Minibinder design against a Bacteroidota group 1 glycosyl transferase

The binder covered a surface of the target, a group 1 glycosyl transferase from Bacteroidota, formed by a loop and neighbouring helices. Much of this surface was hydrophobic, with aliphatic and aromatic side chains interspersed with lysines. All structures and outcomes described here were computed, and none was measured in an experiment.

Target sequence (possibly one domain of the protein): MLHCIETIGSGGVERRRLSIIKGLDSSIFDHKIICTKAINNLPKEFRELGVEIIEIGQFKYPLQPGKLKAALGIIKKYQPDIIHGAIFEGISMATIAGTIGKVPVRIAEETSFPKNRSKKATYLLKTLLKFADYVVAVSPNVYNYLNTQAGVPDGKLKLINNGISDVRRSSDYEIANLKSHLGISSTDIVIGSVGRVYDSIKRFSDILKAVKILDRKDIKVLIVGEGPDTSSLINLAKELGLEEQLIMVGFQPETALFYSLMDIFTIVSGAEGFGLVAVEAMLHSLPVIATRVGGLEFVVEDNSSGILIDPCSPQQLSAALSSLISNPSLANKFGLSGRERALKEFSAERYVEEVERLYIESLKSKKIAR

Starting minibinder, 70 residues: MPLYKQMAIAAYEGNEEEARRIYEEIKKDPEAYRRLEEYNGIEDEDDFEFFLEIMREAGPDLLPYFLKFD

The starting design met the target mainly through its fourth helix and the loops on either side. At each step, a script made one or more swaps in the baseline, meaning the best design up to that point, and the variant was compared with that baseline.

Step 1. Ile54Val, in the binder's fourth helix, ranked lower, and the baseline was kept. The isoleucine had rested against target Pro65 and Ile96, whereas the valine variant could not be placed on the target with confidence. Valine is also hydrophobic and branched but is one carbon shorter, so the result suggested that this position needed the extra reach.

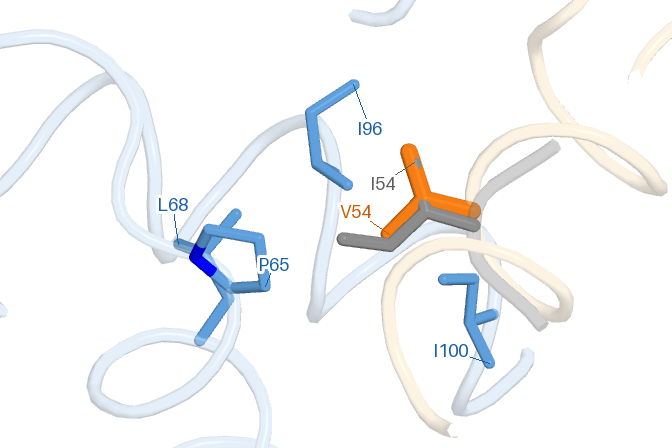
Ile54Val near target Pro65, Leu68, Ile96 and Ile100, with the old side chain gray, the new one orange and target residues blue. Here and below, any dashes link polar atoms that lie close in one sampled model; the text goes by what most predictions agree on, which may be fewer bonds.

Step 2. With Glu43Asn and Phe66Val together, the modelled interface deteriorated sharply, and both were discarded. Binder Glu43, in the loop before the fourth helix, had formed a salt bridge with target Lys60 and lain against target Tyr61. Binder Phe66, late in that helix, had contacted target Leu63. The variant had no reliable docked arrangement. Losing the charge or the large aromatic ring could have been responsible, and the two effects could not be separated.

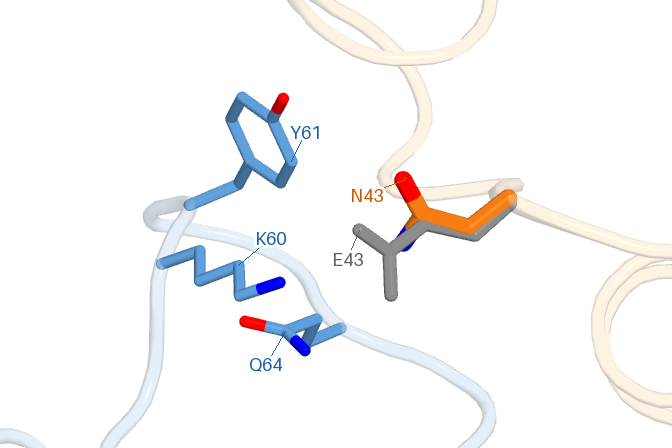
Glu43Asn beside target Lys60, Tyr61 and Gln64.

Step 3. Glu43Leu with Asp46Phe greatly reduced predicted binding and was not kept. Leucine could not replace the binder's salt bridge to target Lys60, while phenylalanine put a bulky ring in the fourth helix where aspartate had only grazed target Lys69. The variant's placement was uncertain. Removing acidic groups next to these lysines was a plausible cause, though neither swap was tested alone.

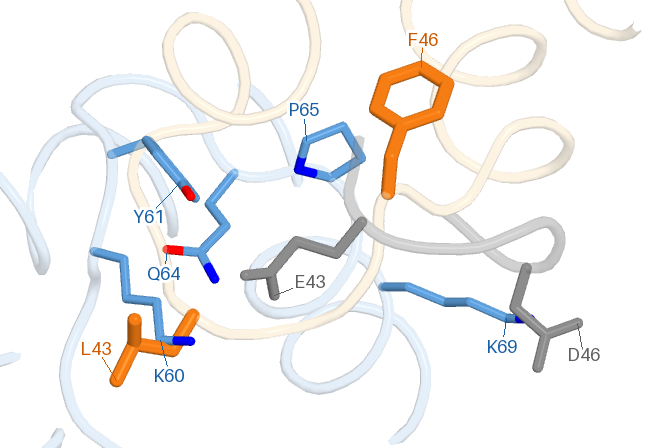
Glu43Leu and Asp46Phe laid onto the earlier design's pose, with target Lys60, Tyr61, Gln64, Pro65 and Lys69.

Step 4. The predicted effect of Glu37Tyr with Asp61Ala was strongly negative, so the baseline stood. Binder Glu37, in the third helix, had been at the fringe of target Tyr61, and binder Asp61, in the fourth, had leaned on target Phe131. No dependable complex emerged for the variant. The tyrosine may have been too bulky, or the alanine too small to maintain the contact.

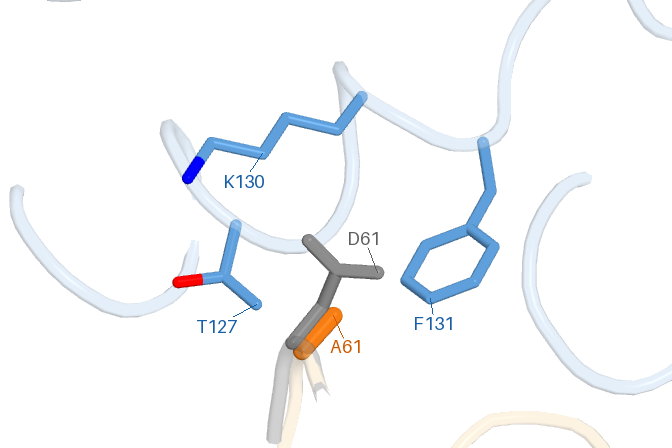
Asp61Ala near target Thr127, Lys130 and Phe131.

Step 5. Ala58Leu improved the modelled interface and became the baseline. From the binder's fourth helix, alanine had reached only target Phe131. Leucine retained that contact and extended to target Ile96 and Thr99. The likely explanation was that a larger nonpolar side chain, well suited to a helix, filled hydrophobic space that alanine had left open.

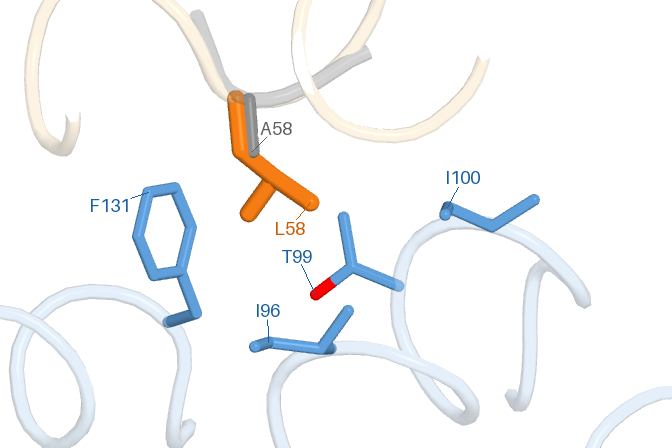
Ala58Leu among target Ile96, Thr99, Ile100 and Phe131.

Step 6. Glu37Gln and Asn40Leu, both in the binder's third helix, ranked higher as a pair and were carried forward. Gln37 settled against target Tyr61, which glutamate had only brushed. Leu40, like the asparagine before it, made marginal contact with target Leu63 and Pro65. Elsewhere, binder Phe69 lost its contact with target Lys119. A neutral amide may have sat more comfortably by the tyrosine ring, and leucine may have suited its helix and nonpolar neighbours, but the gain could not be assigned to either swap.

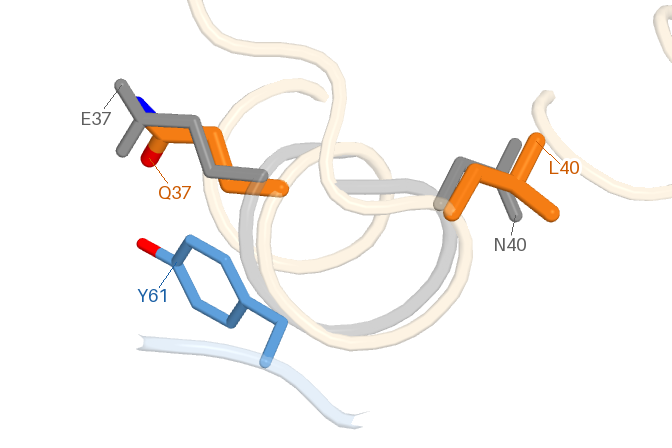
Asn40Leu and Glu37Gln, shown with target Tyr61.

Step 7. Glu43Gly reduced predicted binding and was dropped. The binder's loop position lost both the salt bridge to target Lys60 and the packing on target Tyr61, and glycine made no lasting contact in their place. Binder Phe69 regained target Lys119, but this evidently did not compensate. As a lone swap, it indicated that the glutamate mattered in its own right, whether through its charge, its packing or by keeping the loop less flexible than glycine would.

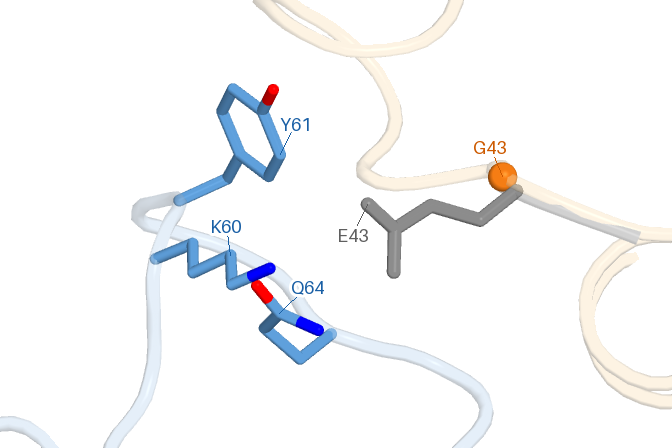
Glu43Gly next to target Lys60, Tyr61 and Gln64.

Step 8. After Lys68Ala, predicted binding was essentially unchanged, and the baseline retained lysine. This position, at the end of the binder's fourth helix, touched target Tyr123 with either residue. That suggested the contact needed neither the long chain nor its positive charge.

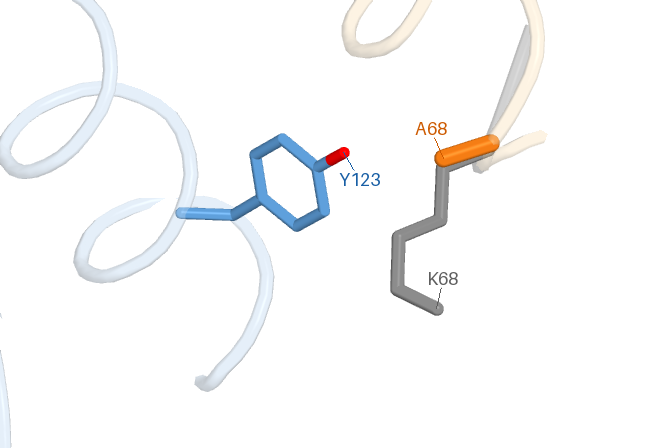
Lys68Ala beside target Tyr123.

Step 9. Gly41Ile with Glu43Asp ranked much lower and was set aside. Both lay in the binder loop before the fourth helix, where Gly41 had skimmed target Tyr61, Leu63, Gln64 and Pro65. The variant's position on the target was unresolved. Isoleucine might have crowded this close approach or prevented a backbone turn that glycine allowed. Aspartate kept the negative charge but, being shorter, might have fallen short of target Lys60.

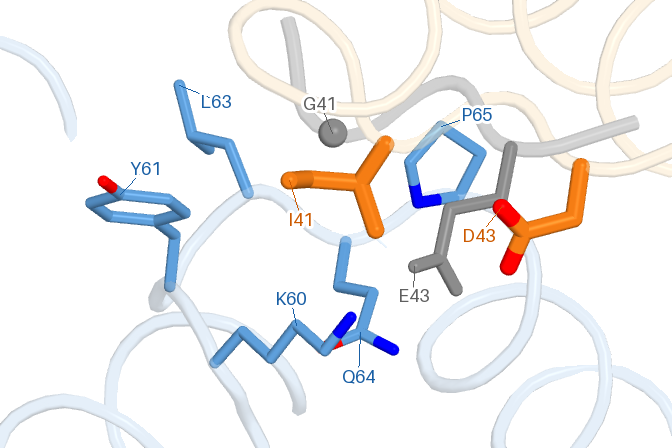
Gly41Ile and Glu43Asp against target Lys60, Tyr61, Leu63, Gln64 and Pro65.

Step 10. Asp61Pro caused a large deterioration in the modelled interface and was not adopted. Binder Pro61 still touched target Phe131, and other contacts even appeared: binder Leu58 with target Ile100, binder Leu62 with target Thr127, and binder Pro64 with target Tyr123. The contacts therefore did not explain the result. Proline lacks a backbone amide hydrogen and may have strained the fourth helix, and it also removed a negative charge near target Lys130.

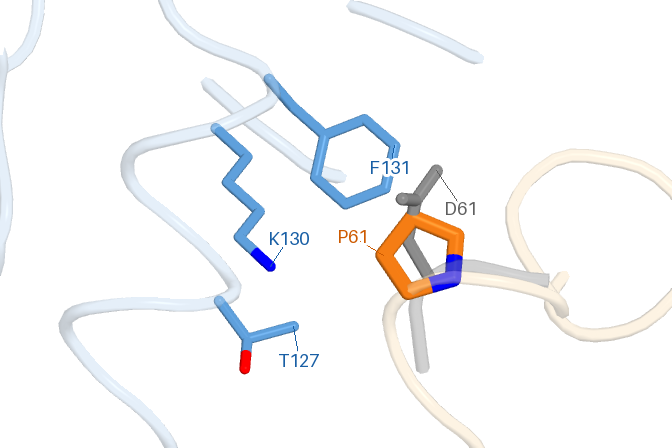
Asp61Pro with target Thr127, Lys130 and Phe131.

Step 11. The predicted effect of Ile42Val was neutral, leaving the baseline as it was. Either residue in this binder loop position only grazed target Pro65, and the return of binder Phe69 to target Lys119 brought no clear benefit. The same shortening had been costly at binder position 54, presumably because that side chain was more closely engaged with the target.

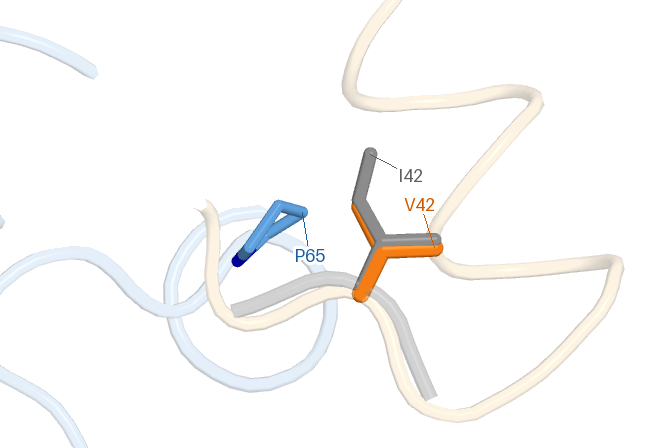
Ile42Val near target Pro65.

Step 12. Gln37Arg with Asp46Glu ranked about level with the baseline and was not carried forward. Binder Arg37 lay against target Tyr61, as glutamine had. The longer Glu46 made fuller contact with target Lys69, though without a salt bridge, and binder Leu58 reached target Ile100. These additions yielded no net gain, although opposing effects of the two swaps could not be excluded.

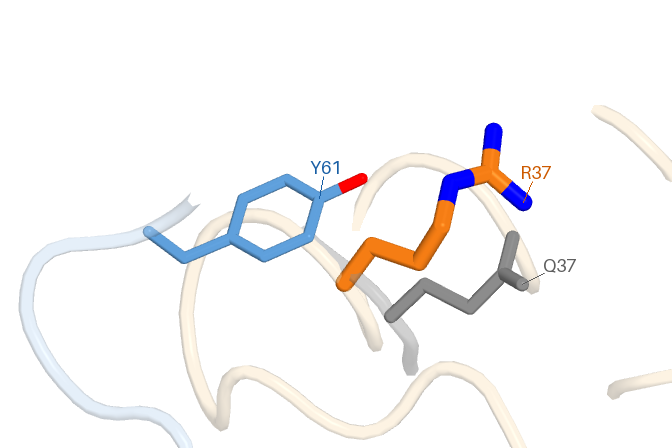
Gln37Arg beside target Tyr61.

Step 13. Predicted binding fell steeply with Ile54Ala and Leu62Tyr, both in the binder's fourth helix, and the pair was rejected. Ile54 had covered target Pro65 and Ile96, while Leu62 had made only slight contact with target Thr127. The variant could not be docked convincingly. Since even valine had ranked lower at position 54, alanine probably left a gap, but the bulky tyrosine could also have contributed.

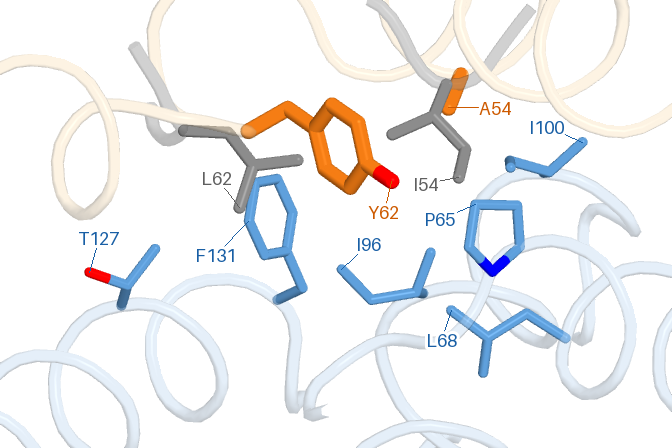
Ile54Ala and Leu62Tyr with target Pro65, Leu68, Ile96, Ile100, Thr127 and Phe131.

Step 14. Met7Leu, in the binder's first helix, had a positive predicted effect and became the baseline. Neither residue made sustained contact with the target, although binder Leu58 gained target Ile100 and binder Phe69 recovered target Lys119. Both contacts had also appeared in variants that ranked no higher, so they were not a sufficient explanation. Leucine may have acted indirectly by adjusting how the binder's helices packed together.

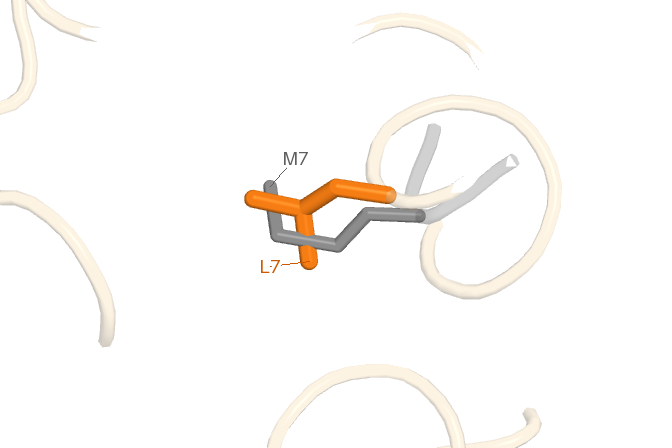
Met7Leu, with no target residue close enough to be drawn.

The best design overall carried Met7Leu, Glu37Gln, Asn40Leu and Ala58Leu. It ranked far higher than the start, and its interface was predicted with confidence.

Final sequence: MPLYKQLAIAAYEGNEEEARRIYEEIKKDPEAYRRLQEYLGIEDEDDFEFFLEIMRELGPDLLPYFLKFD

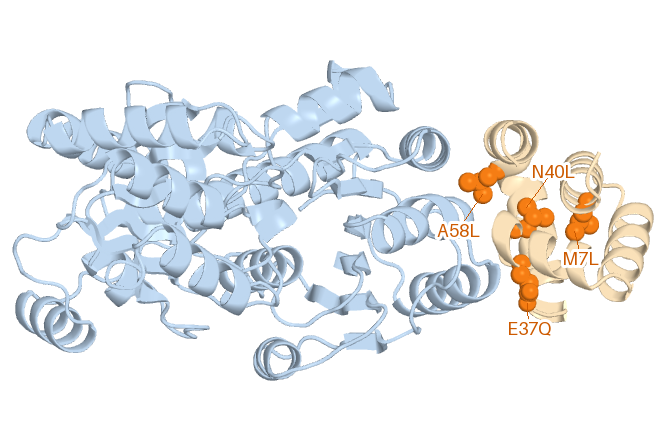
The whole final complex, with the target pale blue, the binder pale orange and side chains that differ from the start as orange spheres.

For this target, the predictions favored a helix presenting substantial hydrophobic side chains. Binder Ile54 covered target Pro65 and Ile96, and binder Leu58 spanned target Ile96, Thr99, Ile100 and Phe131. Aromatic residues flanked them: binder Phe50 and Phe51 around target Pro65, binder Phe66 on target Leu63, and binder Tyr39, Tyr65 and Phe69 around target Lys120, the latter two also meeting target Tyr123. None of these aromatics was varied alone, so their role was inferred from contacts.

Acidic residues complemented this packing in the final model. Binder Glu43 paired with target Lys60, binder Asp61 paired with target Lys130, and binder Asp47 hydrogen-bonded to the backbone of target Gly66. The predictions favored keeping Glu43, since every variant lacking it ranked lower, and adopting Gln37 with Leu40, along with Leu7 away from the interface. They tolerated smaller side chains at binder positions 42 and 68, but argued against shrinking position 54 or 58 and against proline at position 61.